Biochemist: The target is a putative enzyme from Imperialibacter, possibly just one domain of it. Its sequence is: MSDIAVRKIASNEDLEHAFYIRRRVFMEEQKVSEADEYDGLDESSTHFLAFYGSQPAGTARWRYVENNVKLERFAVLVSFRGKGVGKELLKKVMGDVLATVPLGTRVFLHAQVDVVPLYQSHGFVTVGEEFEECNILHIEMEYDTIADFEKISLEIETS

Our starting design is a 65-residue minibinder: QRPGETKAEKKRREAKEYADEFARKLEEAGITDPGLRARLVAEAEAKIKEMLILAIELAGENDYQ

In silico complex, binder last:
């Protein structure tokens, strides 16, 4: 039985836990500046909190960038890494995006390069070349939502 | 495929156009009531989203076949 639960944040208490996790991971561990971490986009973003047991362990957000969706701020506290928290976060975030946005909406992210395999196992493919963002090496990835769209659509239309 | 369009762009365009294309297929099949067509299209879109959501939930689970 999984000890991991992920929910969309709807309370100030949960949001405070998410910001605590982001401070620990991005600012303290990865040395991201306060100005880069607090970019003014949190109020227009949809936020998620992952629990390991009863403990807040990870967070993520998504937001619109024009007519596209960007996934951002995936963070898991060091003591909870290697336990599947990041995977469950990604699944919950993508589930919300797919339920919310029109079919065919581009979903993308800037992956730290050592996290690329996680996203690849969940339908994301790399786009373009590596680049530095906040002095950390990244690559853009996008969800290949429609790898089987024609097949899925056909199954629905014939059932 | 349009000139200059990538395969990924084509897939996204076709997904965006799904509602109109399915509505045309229903009309050709004799479903002429616009309210019924709209409902059937919305139900198909909802089912597609449910199947995509299920696919993401199952991702990585087959590593232990």
């Amino acid at each position: 039985m999984s000890d991991i639960a992920v929910r969309k944040i709807a309370s100030n208490e949960d949001l405070e836990h998410a910001f605590y996790i982001r401070r620990r991971v991005f600012m303290e561990e990865q040395k991201v500046s306060e100005a880069d971490e607090y970019d003014g986009l949190d109020e227009s973003s949809t936020h998620f909190l992952a629990f390991y047991g009863s403990q807040p362990a990870g967070t993520a957000r998504w937001r619109y960038v024009e007519n596209n969706v960007k996934l951002e701020r995936f963070a898991v506290l060091v003591s909870f890494r290697g336990k599947g928290v990041g995977k469950e976060l990604l699944k919950k975030v993508m589930g919300d995006v797919l339920a919310t946005v029109p079919l065919g909406t581009r979903v993308f992210l800037h992956a730290q390069v050592d996290v690329v395999p996680l996203y690849q196992s969940h339908g994301f493919v790399t786009v373009g070349e590596e680049f530095e963002e906040c002095n950390i090496l990244h690559i853009e990835m996008e969800y290949d939502t429609i790898a089987d769209f024609e097949k899925i659509s056909l199954e629905i239309e014939t059932s | 495929q349009r000139p200059g369009e990538t395969k990924a762009e084509k897939k996204r365009r076709e997904a965006k156009e799904y509602a109109d294309e399915f509505a045309r297929k229903l009309e050709e099949a004799g479903i002429t009531d616009p309210g019924l067509r709209a409902r059937l299209v919305a139900e198909a879109e909802a089912k597609i989203k449910e199947m995509l959501i299920l696919a993401i939930e199952l991702a990585g689970e087959n590593d232990y076949q």

Where does it sit?

Structural biologist: Its two helices lie against a largely helical surface of the target, where hydrophobic Leu98, Leu103, Phe149 and Ile152 are bordered by charged residues such as Lys91 and Asp144. Any residue numbered above 65 belongs to the target, and the rest to the binder. All structures and binding effects we discuss are computed, not measured.

Biochemist: Take E45A/I53L, both in the binder's second helix. Glu45 rests on the target's Leu103, and Ile53 on Gly95, Leu98 and Ala99. What happens?

Structural biologist: Predicted affinity falls, so the starting design remains the incumbent, our best so far. The binder shifts, Ala45 only grazes Leu103, and Leu53 loses Ala99. A shorter side chain and a differently branched one may both fit less snugly.

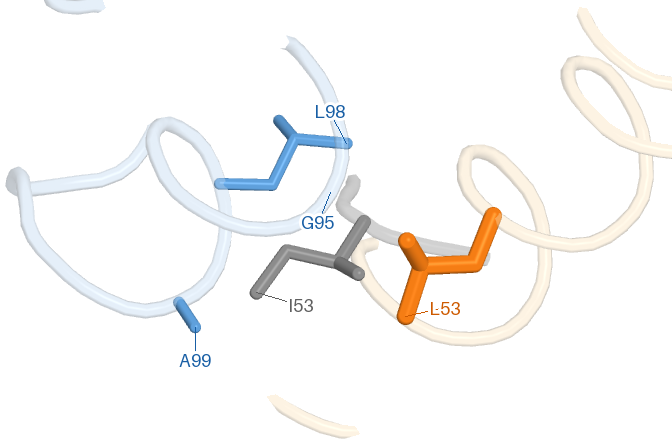
I53L beside the target's Gly95, Leu98 and Ala99, with the old side chain gray, the new one orange and target residues blue. Each close-up shows one of several predicted models, with close polar atoms joined by dashes; a bond that most other predictions lack is treated as absent in the text.

Biochemist: What about Y18N? Tyr18, in the first helix, lies against Phe149, Ser153 and Glu157, hydrogen-bonding to that glutamate.

Structural biologist: Predicted affinity falls steeply, and no reliable binding pose emerges. Asparagine can hydrogen-bond, but probably cannot replace the ring's reach and broad packing surface.

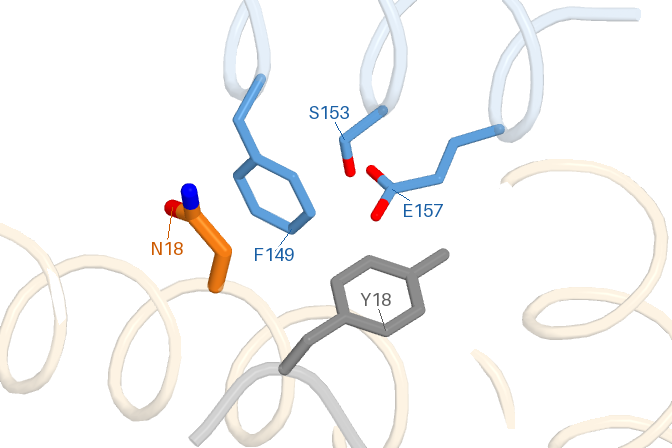
Y18N overlaid on the earlier design's pose, with the target's Phe149, Ser153 and Glu157.

Biochemist: In K49Q/E61I, second-helix Lys49 hydrogen-bonds to the Val101 backbone and touches Leu103, while Glu61, in a loop, forms a salt bridge with Lys91. How does that fare?

Structural biologist: There is a large fall in predicted affinity, with the binder's placement uncertain. Isoleucine cannot form a salt bridge, and glutamine is shorter than lysine and uncharged, so either loss could be responsible.

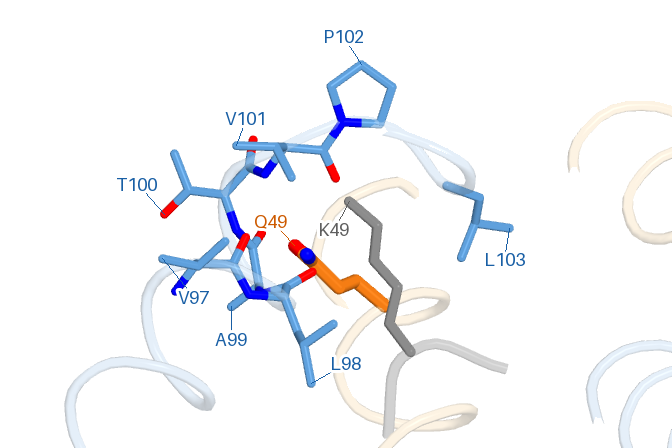
K49Q overlaid on the earlier design's pose, beside the target's Val101, Pro102 and Leu103.

Biochemist: And A8L/A59R? Ala8, in the first helix, just brushes Glu142, and the loop residue Ala59 sits against His122.

Structural biologist: Predicted affinity falls sharply, and the variant has no dependable pose. Both mutations add bulk, so crowding is plausible, though there are no trustworthy contacts to confirm it.

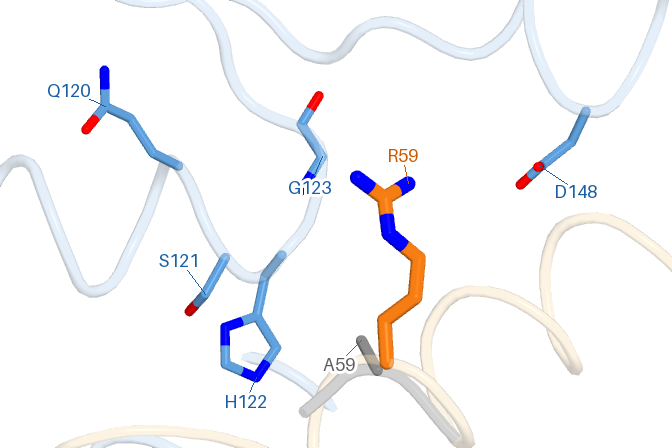
A59R near the target's Ser121, His122 and Gly123.

Biochemist: Consider A23M/E57Q. Ala23, in the first helix, has no consistent target contact, and Glu57, in the second, hydrogen-bonds to Lys91 through its backbone.

Structural biologist: Predicted affinity rises, and this variant becomes the incumbent. Met23 reaches Asp148, Phe149 and Ile152, while Gln57 keeps the backbone bond. The binder shifts, bringing its Phe22 onto Phe149 and Val41 onto Ile152 but breaking the salt bridge from Lys11 to Asp144. Flexible, nonpolar methionine plausibly suits this hydrophobic patch, although Gln57 may also contribute.

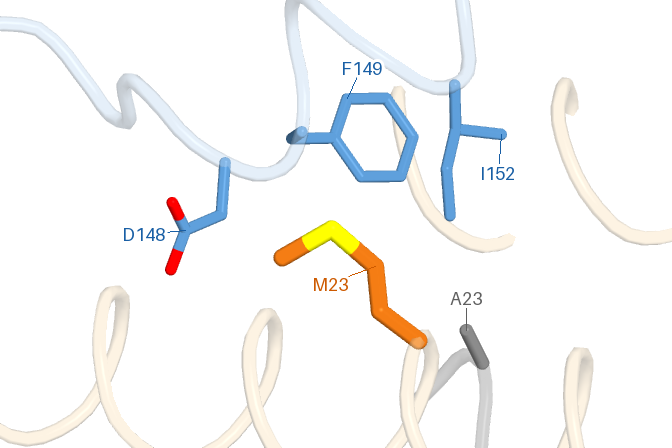
A23M with the target's Asp148, Phe149 and Ile152, the old binder overlaid on the new pose.

Biochemist: What does A15G/L52R do? First-helix Ala15 now grazes Ile146, and second-helix Leu52 lightly touches Leu98, Leu103, Tyr143 and Ile146.

Structural biologist: It brings a steep fall in predicted affinity and leaves the pose unresolved. Glycine tends to destabilize helices, and arginine would put a charge among mostly nonpolar neighbours. Either could be costly.

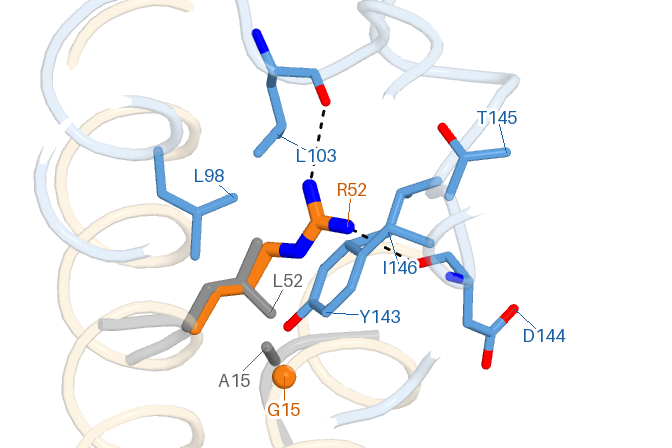
L52R and A15G with the target's Leu98, Leu103, Tyr143 and Ile146.

Biochemist: How about D20N/P34K? Asp20, in the first helix, lies near the like-charged Asp148, and Pro34, in the second, makes no lasting target contact.

Structural biologist: Predicted affinity rises, so both mutations join the incumbent. Neither new residue engages the target consistently, though Lys49 gains contact with Leu98. Neutral asparagine probably relieves the repulsion from Asp148, and replacing proline might affect the helix, but the effects cannot be separated.

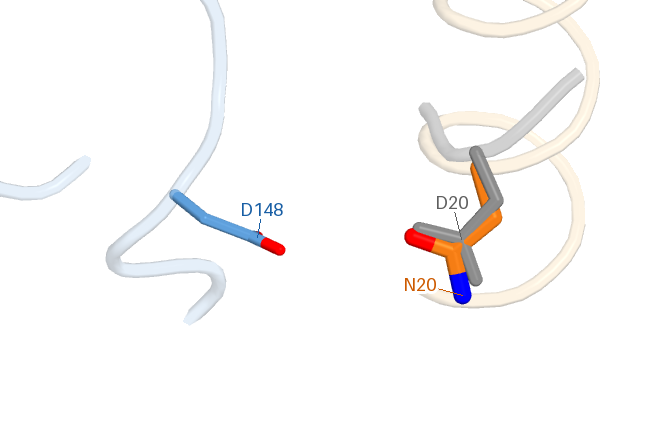
D20N beside the target's Asp148.

Biochemist: R37L/E45K alters the second helix. Arg37 forms a salt bridge with Glu150, while Glu45 now hydrogen-bonds to the Leu103 backbone and lies against Leu103 and Phe149. The result?

Structural biologist: A large fall in predicted affinity. Leu37 touches Ile156 but gives up the salt bridge. Lys45 keeps Leu103 contact and bonds to Ser153, yet loses Phe149 and the backbone bond. The new contacts apparently do not repay those losses.

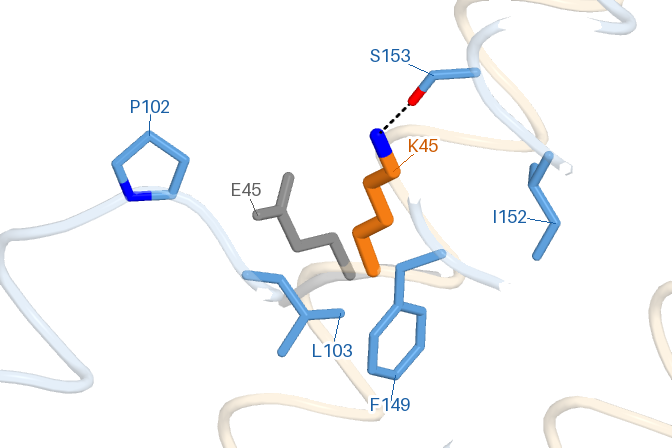
E45K with the target's Leu103, Phe149 and Ser153.

Biochemist: And F22M/R37F? Phe22, in the first helix, packs against Phe149, and Arg37 has its bridge to Glu150.

Structural biologist: Predicted affinity falls a long way. Met22 hardly reaches Phe149, Phe37 finds no stable partner, and Glu45 also loses Phe149. Giving up both ring-to-ring packing and a charge pair is the likely cost.

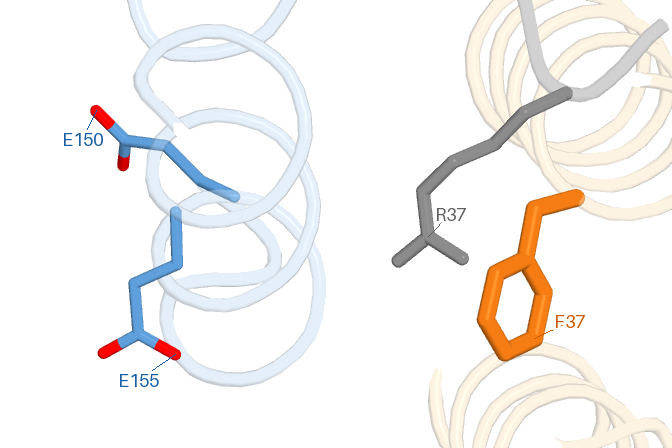
R37F near the target's Glu150 and Glu155.

Biochemist: What of E45V/I48A? Glu45 and its second-helix neighbour Ile48 both rest on Leu103 and Phe149, and Glu45 adds its hydrogen bond.

Structural biologist: Here predicted affinity falls. Val45 touches Leu103, Ile152 and Ile156 but has no side-chain hydrogen bond to offer, and Ala48 only skims its partners. The binder shifts, taking Phe22 off Phe149. Smaller side chains probably leave this patch underfilled.

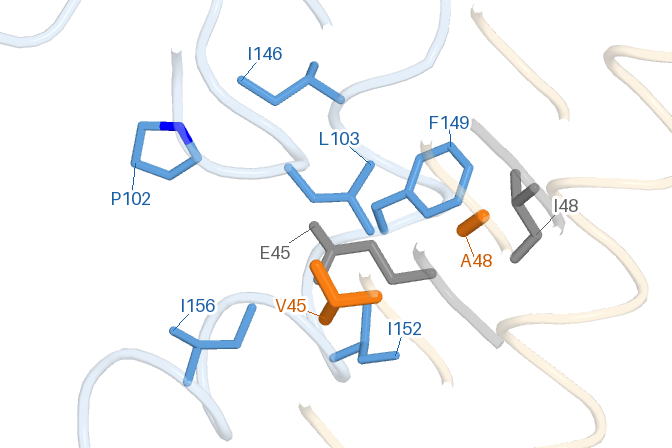
E45V and I48A with the target's Leu103, Phe149, Ile152 and Ile156.

Biochemist: A15G/E45K combines mutations we have met separately, replacing Ala15 at the edge of Ile146 and Glu45 against Leu103 and Phe149. How do they do together?

Structural biologist: Predicted affinity falls heavily, with no credible pose. A looser helix and a lost backbone bond are reasonable suspects, but neither mutation has appeared on its own.

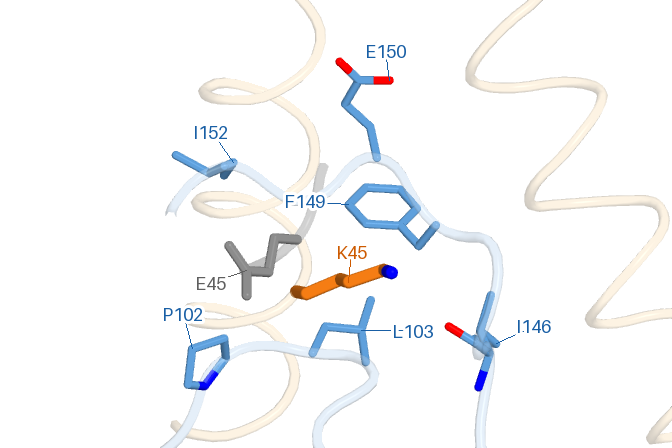
E45K overlaid on the earlier design's pose, near the target's Leu103 and Phe149.

Biochemist: E45D/I53V keeps the chemistry but shortens each side chain. Glu45 holds Leu103 and Phe149, and Ile53 lies on Leu98. What follows?

Structural biologist: Predicted affinity falls. In a shifted pose, Asp45 touches Leu103 and Ile156 but loses Phe149 and the backbone bond, while Val53 scarcely meets Leu98. That suggests reach matters, and that keeping the charge at 45 may not suffice.

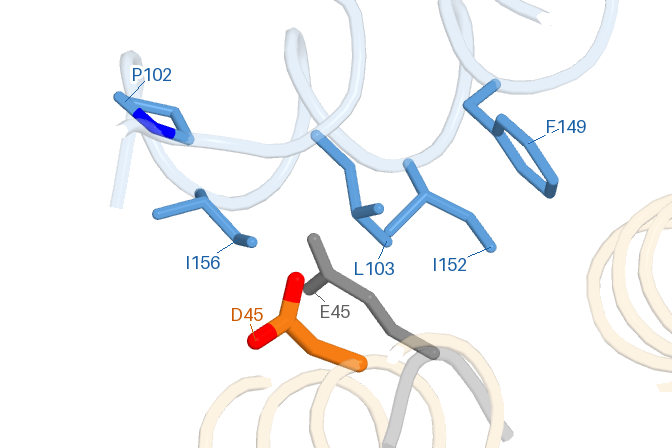
E45D with the target's Leu103, Phe149 and Ile156.

Biochemist: What about K16H? Lys16, in the first helix, currently leans on Ile146.

Structural biologist: Predicted affinity rises, making this the new incumbent. His16 contacts Asp144 as well as Ile146. Elsewhere Arg12 gains Tyr143, Leu26 gains Ile152 and Leu52 settles on Ile146, though Lys49 leaves Leu98. A compact, polar ring seems to suit a loop that pairs an acid with a hydrophobic side chain.

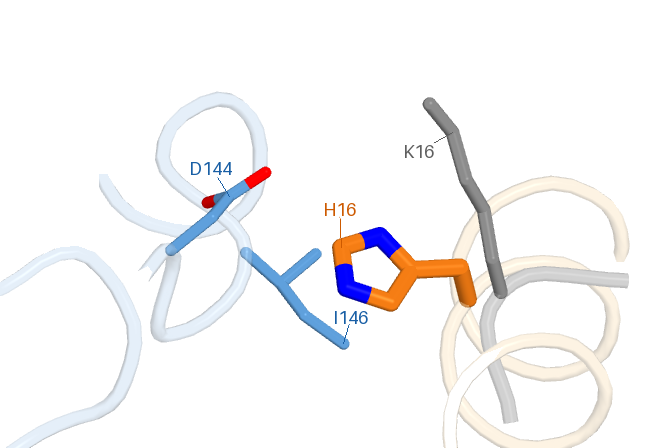
K16H beside the target's Asp144 and Ile146.

Biochemist: In M23L/K49F, Met23 lies against Asp148, Phe149 and Ile152, and Lys49 bonds to the Val101 backbone beside Leu103. What is predicted?

Structural biologist: A sharp fall in affinity, and no convincing pose. Phenylalanine cannot donate lysine's hydrogen bond, and branched leucine may not fit where methionine does.

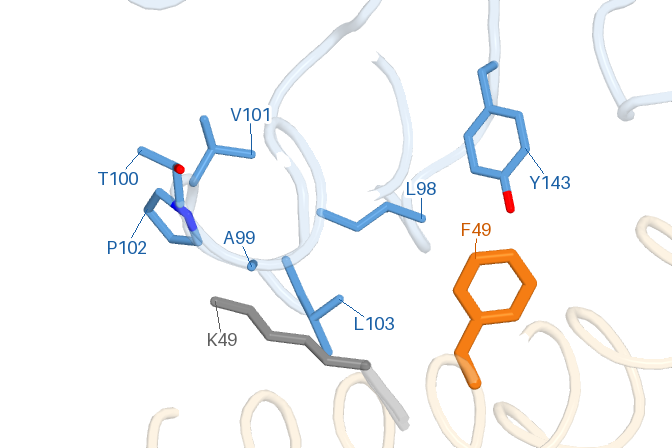
K49F overlaid on the earlier design's pose, near the target's Leu98, Val101 and Leu103.

Biochemist: And E45R/K49Y? Both existing residues touch Leu103 and bond to the target's backbone, Glu45 at Leu103 and Lys49 at Val101.

Structural biologist: Predicted affinity falls greatly, and the binder adopts a different pose. Arg45 bonds to the Leu98 backbone and pairs with Glu157. Tyr49 packs among Met94, Leu98, Tyr143, Ile146 and Phe149 and bonds to the His122 backbone. Both original bonds are gone, so they may help hold the more favorable arrangement. Plentiful new contacts need not mean a better design.

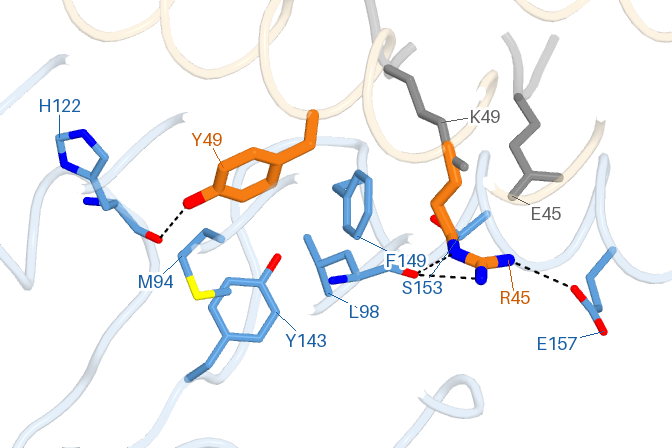
K49Y and E45R with the target's Leu98, His122, Tyr143, Phe149 and Glu157.

Biochemist: H16Y/K25R changes the first helix, where His16 touches Asp144 and Ile146 and Lys25 now has no regular partner. How does it compare?

Structural biologist: Predicted affinity is essentially unchanged, and the incumbent stays. Tyr16 keeps Ile146 and hydrogen-bonds to Asp144 and its backbone, while Arg25 remains unengaged. Another polar ring appears to serve about equally well.

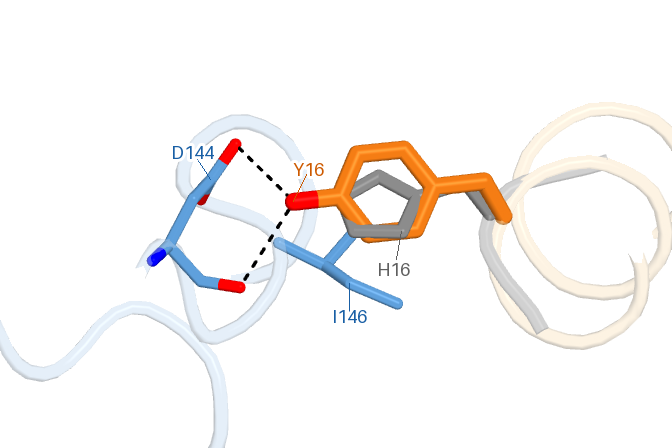
H16Y beside the target's Asp144 and Ile146.

Biochemist: What happens with A15I/R37Y? Ala15 grazes Ile146, and Arg37's salt bridge is now with Glu155.

Structural biologist: Predicted affinity falls markedly. Ile15 packs against Ile146, but His16 loses Asp144, and Arg12 trades its packing on Gly123 and Tyr143 for hydrogen bonds to Tyr143 and the Asp144 backbone. Tyr37 only brushes Ile152. The lost salt bridge and the disturbed first helix could each matter.

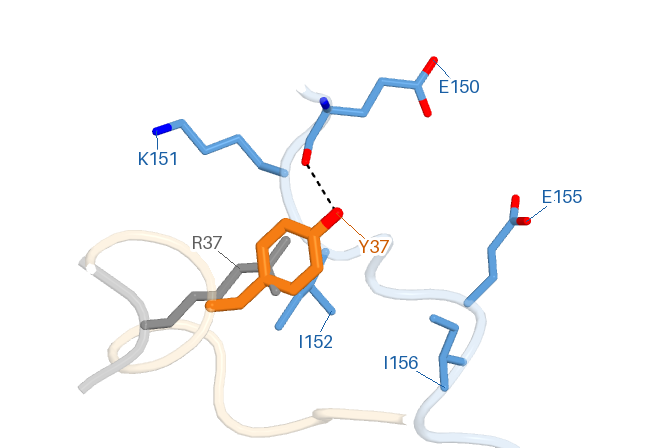
R37Y near the target's Ile152 and Glu155.

Biochemist: And A15L alone, at that same light contact with Ile146?

Structural biologist: The fall in predicted affinity is large. Leu15 packs against Ile146 and Arg12 gains a salt bridge to Asp144, yet Arg12 again loses its packing on Gly123 and Tyr143, and His16 leaves Asp144. Extra bulk at 15 probably unsettles its neighbours, which would also fit the isoleucine variant.

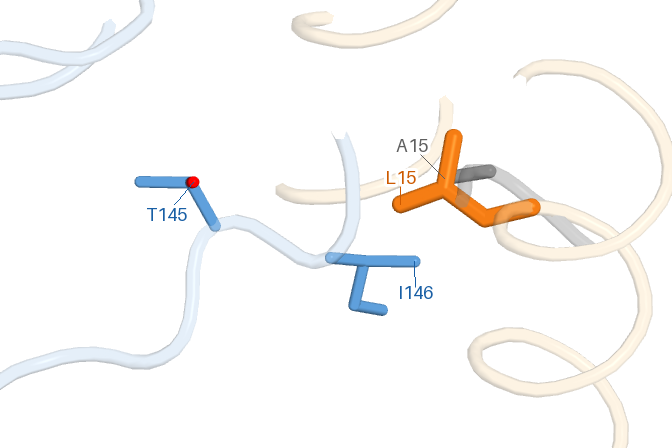
A15L beside the target's Thr145 and Ile146.

Biochemist: How does L26K/I53V fare? First-helix Leu26 rests on Ile152, and Ile53 on Leu98 and Ala99.

Structural biologist: Predicted affinity falls substantially. Lys26 and Val53 keep only glancing contacts with Ile152 and Leu98 respectively. The binder shifts, losing Arg37's bridge to Glu155 and Ile56's contact with Tyr143. A charged residue and a shorter one probably cover these hydrophobic spots poorly.

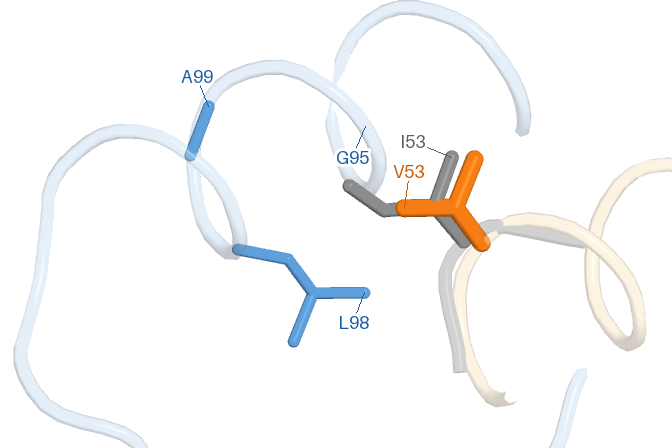
I53V with the target's Gly95, Leu98 and Ala99.

Biochemist: Which design comes out best overall?

Structural biologist: The one carrying K16H/D20N/A23M/P34K/E57Q. Its predicted affinity is far above the starting design's, and its interface is modelled with confidence. Its sequence is: QRPGETKAEKKRREAHEYANEFMRKLEEAGITDKGLRARLVAEAEAKIKEMLILAIQLAGENDYQ

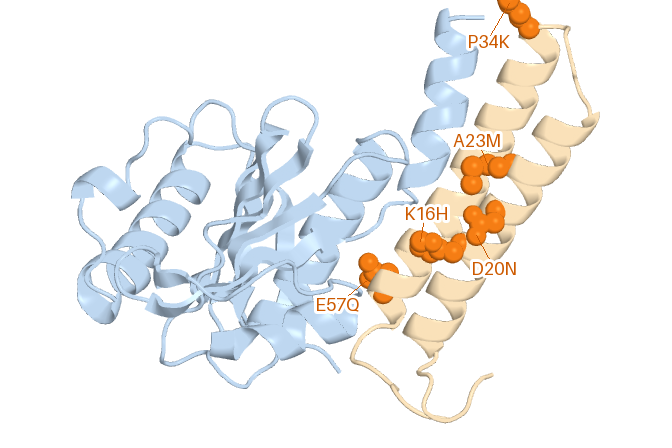
The final complex, with the target pale blue, the binder pale orange and side chains that differ from the start as orange spheres.

Biochemist: So what does this target want from a binder?

Structural biologist: The predictions favor well-fitted hydrophobic packing from both helices. The binder's Phe22, Met23, Leu26 and Val41 cover the patch around the target's Phe149 and Ile152. Ile48, Leu52, Ile53 and Ile56 extend that cover across Leu103, Ile146, Leu98 and Tyr143.

Around this core, they favor long polar side chains that reach the target's backbone, Glu45 to Leu103 and Lys49 to Val101, and a positive Arg37 near Glu150 or Glu155. Position 16 suits a polar ring beside Asp144 and Ile146, position 15 suits alanine, and position 20 seems better neutral near Asp148. Tyr18 matters in the starting pose, although it is absent from the final contacts.

They argue against bulk or glycine at 15, shorter side chains at 45, 48 and 53, charges at the hydrophobic positions 26 and 52, and replacing Arg37 or Lys49 with uncharged residues. Most mutations come in pairs, so the firmest single-position lessons from these predictions concern 15, 16 and 18.